Scientist: The target is a two-component system response regulator from an unclassified Spirochaetota, possibly just one domain of it.

Target sequence: MDRKSVLIIEDEMIHGMLLKSSIENSGYHVLDVISRGEDAVNAAIDHRPDLIISDILLKGEITGVDAIEQILNHVSIPFIFLTALNDTGIMNQANDTFPSAIINKPYDMKMLIETINSLLKNN

Starting minibinder: SKERERIMKKMDRLHWYFQVIENELGAVEESLPYSEDPEKSMKRIEQLKGFLDALRERLEELLAEYEAQ

In silico complex, binder last:
Amino acid sequence: MDRKSVLIIEDEMIHGMLLKSSIENSGYHVLDVISRGEDAVNAAIDHRPDLIISDILLKGEITGVDAIEQILNHVSIPFIFLTALNDTGIMNQANDTFPSAIINKPYDMKMLIETINSLLKNN
Amino acid sequence: SKERERIMKKMDRLHWYFQVIENELGAVEESLPYSEDPEKSMKRIEQLKGFLDALRERLEELLAEYEAQ
């Protein structure tokens, strides 16, 4: 039985593992928690997750928004952005990718799971 | 100081993570008497306990960084 799959793009280890843990406890398969945007592009193209959850900002060479833009050039996958900032510049870029949701940190994990459910269980 | 402010923001993030774990532990505790698979619930508790240990270690690291400023 193939569970719906989620790719997590998050460079803060504890948050990434907690997010993975909560999503898996809800019945989904987390393919990976990836800290670098360039690695996330490769993983999404290769494994075609059913959903991507990404921070807007990442350590490394490209942002989460940049990574999503590159992924969308190759595959069409729904995605959610997580943000700790209300930066007008990068928020405009993020909105222009047409995410399924943009969720501000700190967020309610139960609400995030409900959003994931609405994207993956009803389609 | 910018460095101390950055460390304090990281500590605020740990506070949020503690709240998440507390809420999830509360959910397991509430459902445990009615669980169809108590062993799965106990594994969840151990997993959440592991996150608490990780948070403690991270907090100790942040306190050391703060003191060094």

All structures and binding effects here are computed, not measured.

My first claim: mutating the binder's arginine 58 to methionine leaves predicted binding about the same. True or false?

Colleague: False; it is predicted to bind better and becomes the running best. Both side chains rest against the target's Ile14 from helix 2, but uncharged methionine probably suits that greasy residue better. The binder's Phe51 also reaches Ile14, and its Arg13 gains a salt bridge to the target's Glu12.

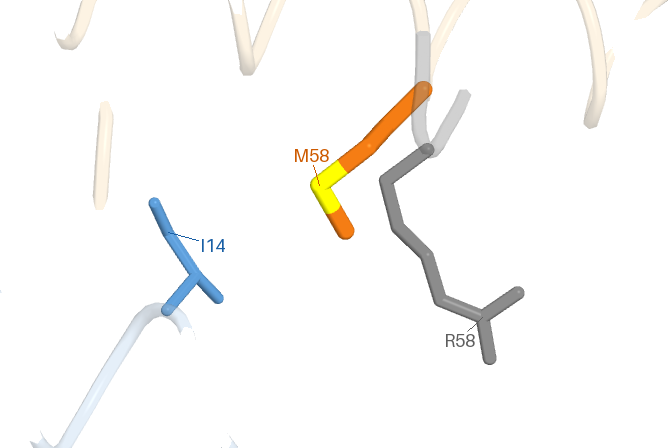
Arginine 58 to methionine beside Ile14, with the old side chain gray, the new orange and target residues blue. The close-ups each come from a single predicted structure, whose polar contacts are dashed; the description keeps to bonds found in a majority of the models.

Scientist: Is the glutamine 47 to glutamate mutant predicted to bind more strongly?

Colleague: No, it appears comparable, so glutamine stays. Either residue hydrogen-bonds from helix 2 to the target's Ser21.

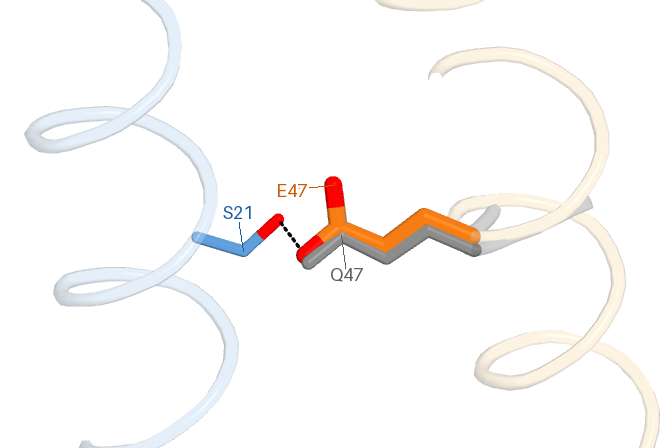
Glutamine 47 to glutamate, with the target's Ser21.

Scientist: Would I regret ordering glutamine 47 to methionine?

Colleague: Probably; predicted binding gets far worse. Methionine touches the target's Ser21 but loses the hydrogen bond, suggesting that this hydroxyl prefers a polar partner. The binder's Leu55 also leaves the target's Ile14.

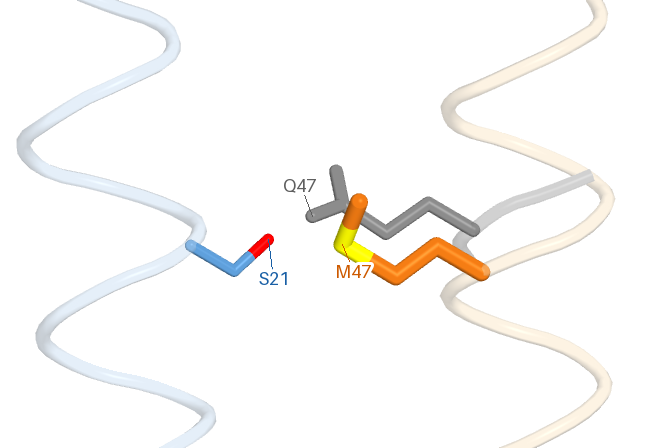
Glutamine 47 to methionine, with the target's Ser21.

Scientist: Do glutamate 24 to alanine and arginine 44 to glutamate together gain affinity?

Colleague: No, predicted affinity falls sharply, and no reliable bound arrangement emerges. The original residues hydrogen-bond to the target's Ser22 and Ser21, respectively. Either mutation could be responsible.

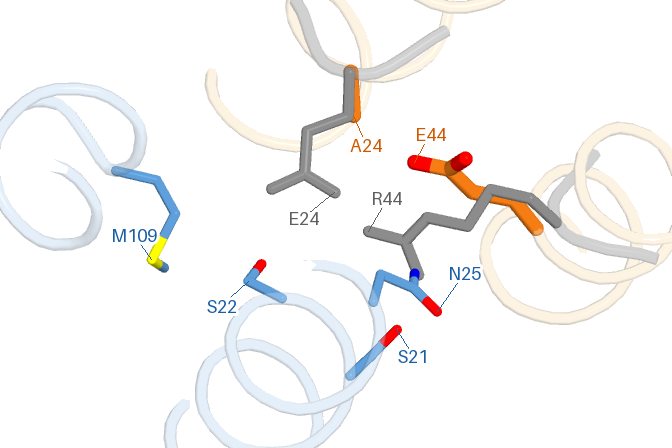
Glutamate 24 to alanine and arginine 44 to glutamate, with the target's Ser21, Ser22, Asn25 and Met109.

Scientist: How does glutamate 24 to valine alone affect recognition of the target?

Colleague: Predicted recognition suffers badly, again with an uncertain placement. Valine cannot hydrogen-bond to the target's Ser22, and its branched shape may also suit helix 1 poorly.

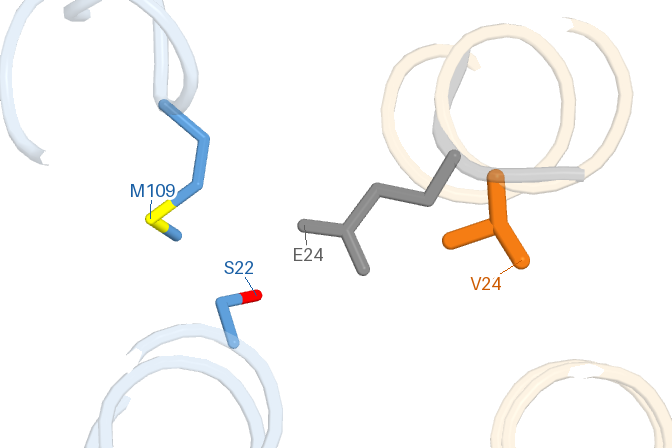
Glutamate 24 to valine, laid onto the earlier design's pose, with the target's Ser22 and Met109.

Scientist: Claim: isoleucine 21 to leucine with arginine 44 to tyrosine binds about as well as the running best. True or false?

Colleague: False; it is predicted to bind far worse. In the running best, Ile21 meets the target's Leu18, and Arg44 meets its Ser21 and Asn25. The mutant has no trustworthy placement, so contacts cannot say which mutation matters.

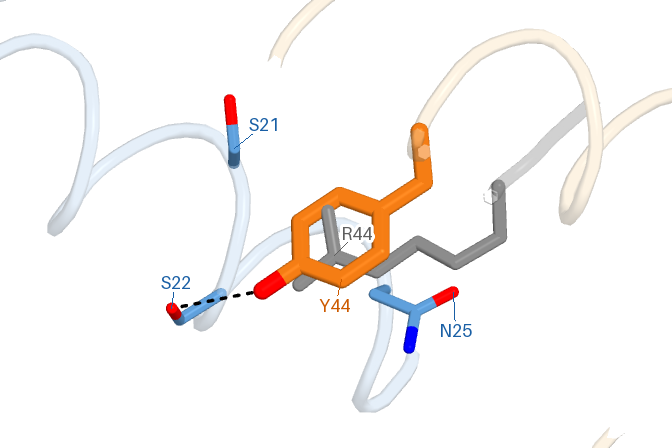
Arginine 44 to tyrosine, with the target's Ser21, Ser22 and Asn25.

Scientist: Is valine 20 to methionine plus isoleucine 21 to valine predicted to bind more strongly?

Colleague: Yes, and both carry forward. These helix 1 positions keep their target partners, Met109 and Leu18 respectively. Lengthening one side chain and trimming its neighbor may fit this hydrophobic surface better, though neither earns separate credit. The binder's Arg44 takes over the bond to the target's Ser22 from Glu24, so losing that bond alone may not explain the Val24 result.

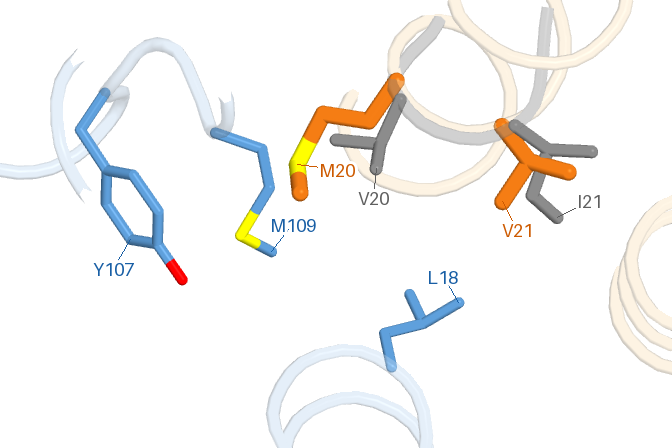
Valine 20 to methionine and isoleucine 21 to valine, with the target's Leu18, Tyr107 and Met109.

Scientist: Would I regret combining lysine 9 to glutamate, tryptophan 16 to histidine and phenylalanine 51 to isoleucine?

Colleague: Probably; predicted binding gets worse. Position 9 makes no lasting target contact either way. His16 keeps the hydrogen bond to the target's Tyr107 backbone and still touches Pro106, but loses tryptophan's packing against Lys105 and Tyr107. Phe51 covers the target's Ile14, Met17, Leu18 and Ser21, whereas isoleucine only grazes the last two. Shrinking these large side chains plausibly leaves too little surface buried.

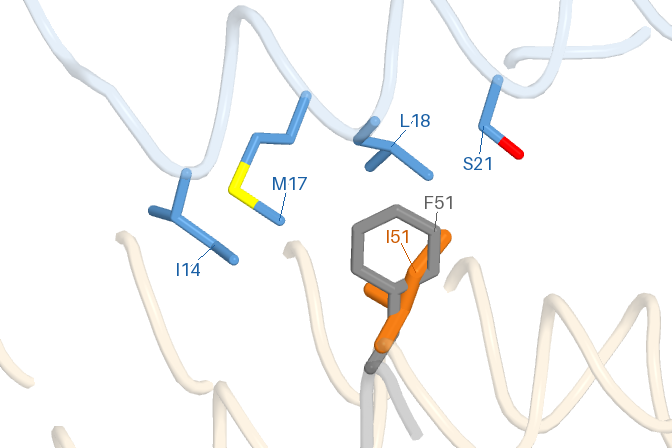
Phenylalanine 51 to isoleucine, with the target's Ile14, Met17, Leu18 and Ser21.

Scientist: Do arginine 44 to leucine, glutamine 47 to asparagine and phenylalanine 51 to isoleucine together raise affinity?

Colleague: No, predicted affinity drops steeply. Leu44 still touches the target's Asn25 but cannot bond to Ser21 or Ser22, and Ile51 retains only Met17 and Leu18. Asn47 bonds to the target's Ser21, apparently without compensating. The blame cannot be divided.

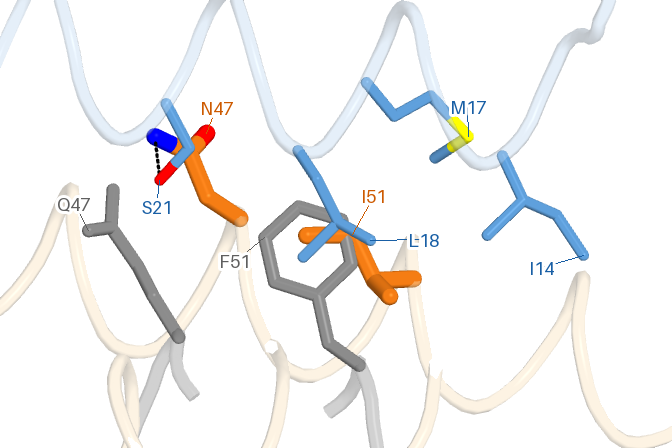
Phenylalanine 51 to isoleucine and glutamine 47 to asparagine, with the target's Ile14, Met17, Leu18 and Ser21.

Scientist: What does glutamine 47 to glutamate do for recognition in the current running best?

Colleague: Predicted recognition looks essentially the same. Glutamine now only brushes the target's Ser21; glutamate restores the hydrogen bond without evident benefit and is not kept.

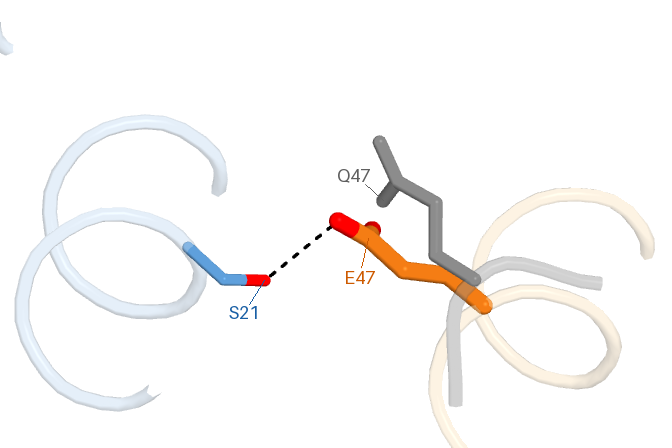
Glutamine 47 to glutamate, with the target's Ser21.

Scientist: Claim: glutamate 5 to glutamine with glutamine 47 to glutamate matches the running best. True or false?

Colleague: True, predicted binding is about equal, and neither is adopted. Position 5, early in helix 1, has no steady partner on the target, while Glu47 again bonds to the target's Ser21.

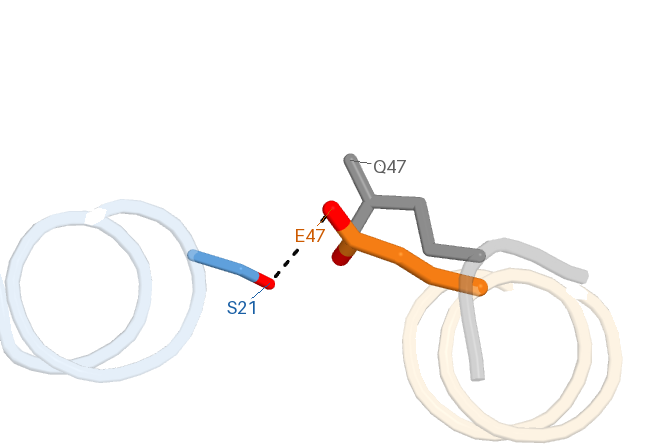
Glutamine 47 to glutamate, with the target's Ser21.

Scientist: Is the mutant with lysine 9 to glutamate, alanine 54 to leucine and leucine 55 to isoleucine predicted to bind more strongly?

Colleague: Yes, and it becomes the running best. Leu54 reaches the target's Ile14, which alanine does not, and Ile55 keeps leucine's contact there. The binder's Phe51 leaves Ile14, its Gln47 regains the bond to the target's Ser21, and Glu9 stays clear. A fuller hydrophobic pocket around Ile14 is a plausible explanation, though the mutations arrive together.

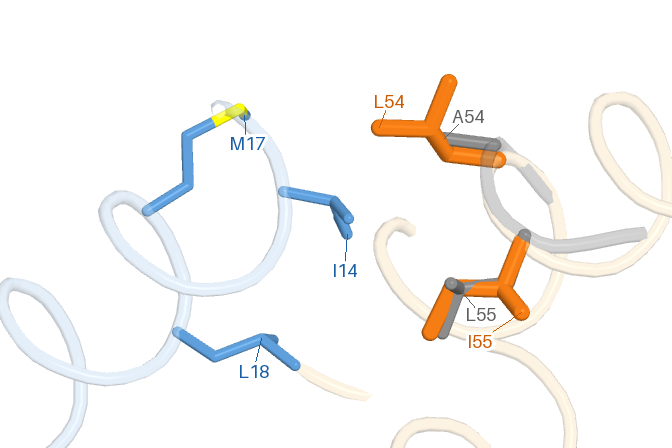
Alanine 54 to leucine and leucine 55 to isoleucine, with the target's Ile14, Met17 and Leu18.

Scientist: Would I regret ordering isoleucine 55 to lysine?

Colleague: Probably; predicted binding is far weaker. Lysine gives up the target's Ile14, as does neighboring Leu54, and the binder's Tyr17 trades contact with the target's Leu18 for hydrogen bonds to His15 and Lys105. A charge seems to disrupt the pocket.

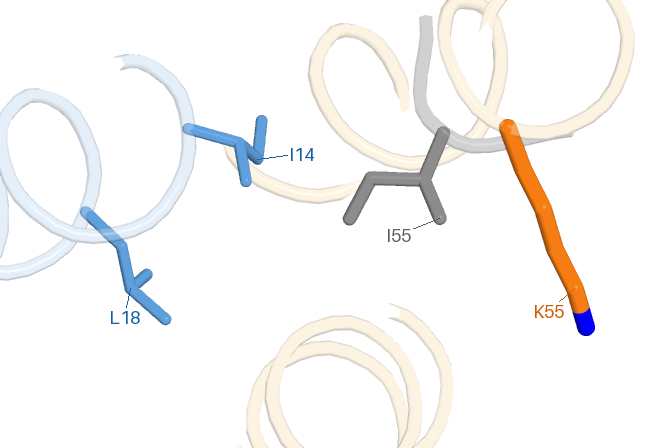
Isoleucine 55 to lysine, with the target's Ile14 and Leu18.

Scientist: Is methionine 20 to glycine a gain-of-affinity mutation?

Colleague: No, it greatly reduces predicted affinity. Methionine lies against the target's Tyr107 and Met109; glycine has no side chain to reach them and may also loosen the helix.

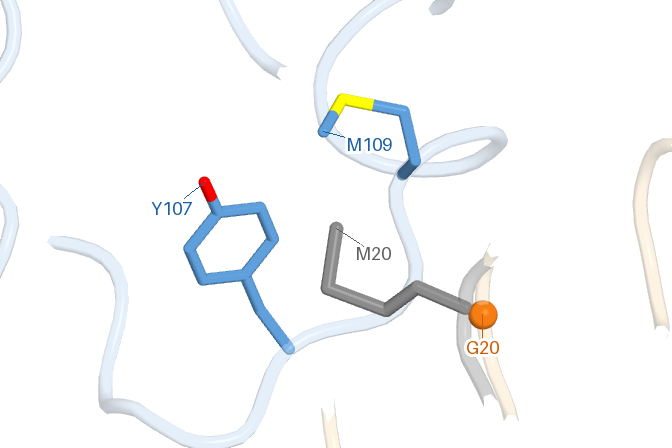
Methionine 20 to glycine, with the target's Tyr107 and Met109.

Scientist: Could you help me understand how isoleucine 55 to arginine affects recognition?

Colleague: Predicted recognition suffers greatly. As with lysine, positions 54 and 55 both lose the target's Ile14. The binder's Phe18 touches it instead, but that apparently cannot offset a positive charge at this hydrophobic position.

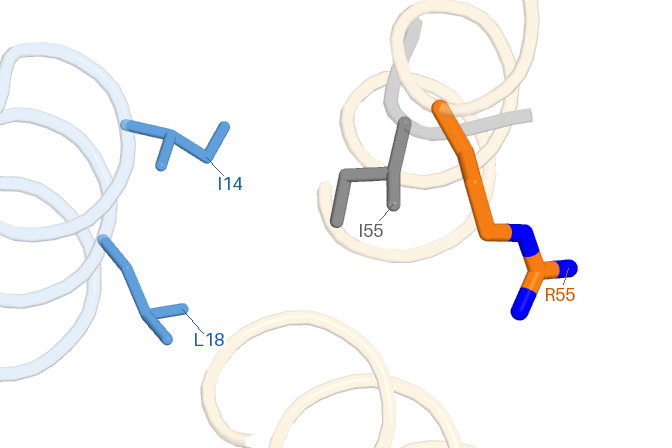
Isoleucine 55 to arginine, with the target's Ile14 and Leu18.

Scientist: Claim: the arginine 44 to phenylalanine mutant and the running best bind about equally. True or false?

Colleague: True in the predictions, so arginine stays. Phenylalanine loses the hydrogen bonds but lies across the target's Ser21, Ser22 and Asn25, while the binder's Lys40 gains a bond to the Asn25 backbone. Those contacts may compensate.

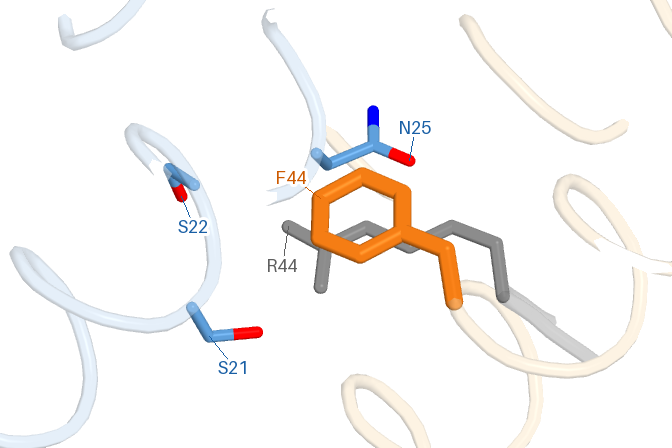
Arginine 44 to phenylalanine, with the target's Ser21, Ser22 and Asn25.

Scientist: Which design is best overall?

Colleague: The one carrying Glu9, Met20, Val21, Leu54, Ile55 and Met58. It is predicted to bind far better than the start, with a confidently modelled interface.

Final sequence: SKERERIMEKMDRLHWYFQMVENELGAVEESLPYSEDPEKSMKRIEQLKGFLDLIREMLEELLAEYEAQ

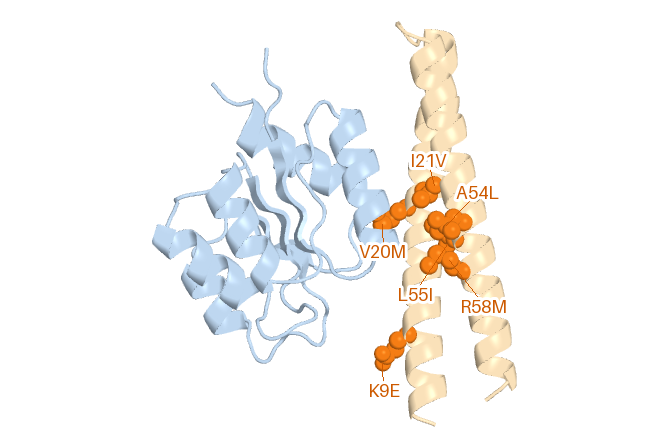
The final complex, with the target pale blue, the binder pale orange and side chains that differ from the start as orange spheres.

Scientist: What does this target want from a binder?

Colleague: The predictions favor hydrophobic side chains at binder positions 54, 55 and 58 around the target's Ile14, and at 20 and 21 against its Tyr107, Met109 and Leu18. The binder's Phe51 covers the target's Met17 and Leu18, its Trp16 meets the Pro106–Tyr107 loop, and its Arg13 and Tyr17 engage the target's Glu12.

Near the target's Ser21 and Ser22, they favor glutamate at binder position 24, glutamine or glutamate at 47, and arginine or phenylalanine at 44. They argue against positive charge at 55, glycine at 20, valine at 24 and methionine at 47 and, less certainly because those mutations come in combinations, against shrinking the aromatics at 16 and 51.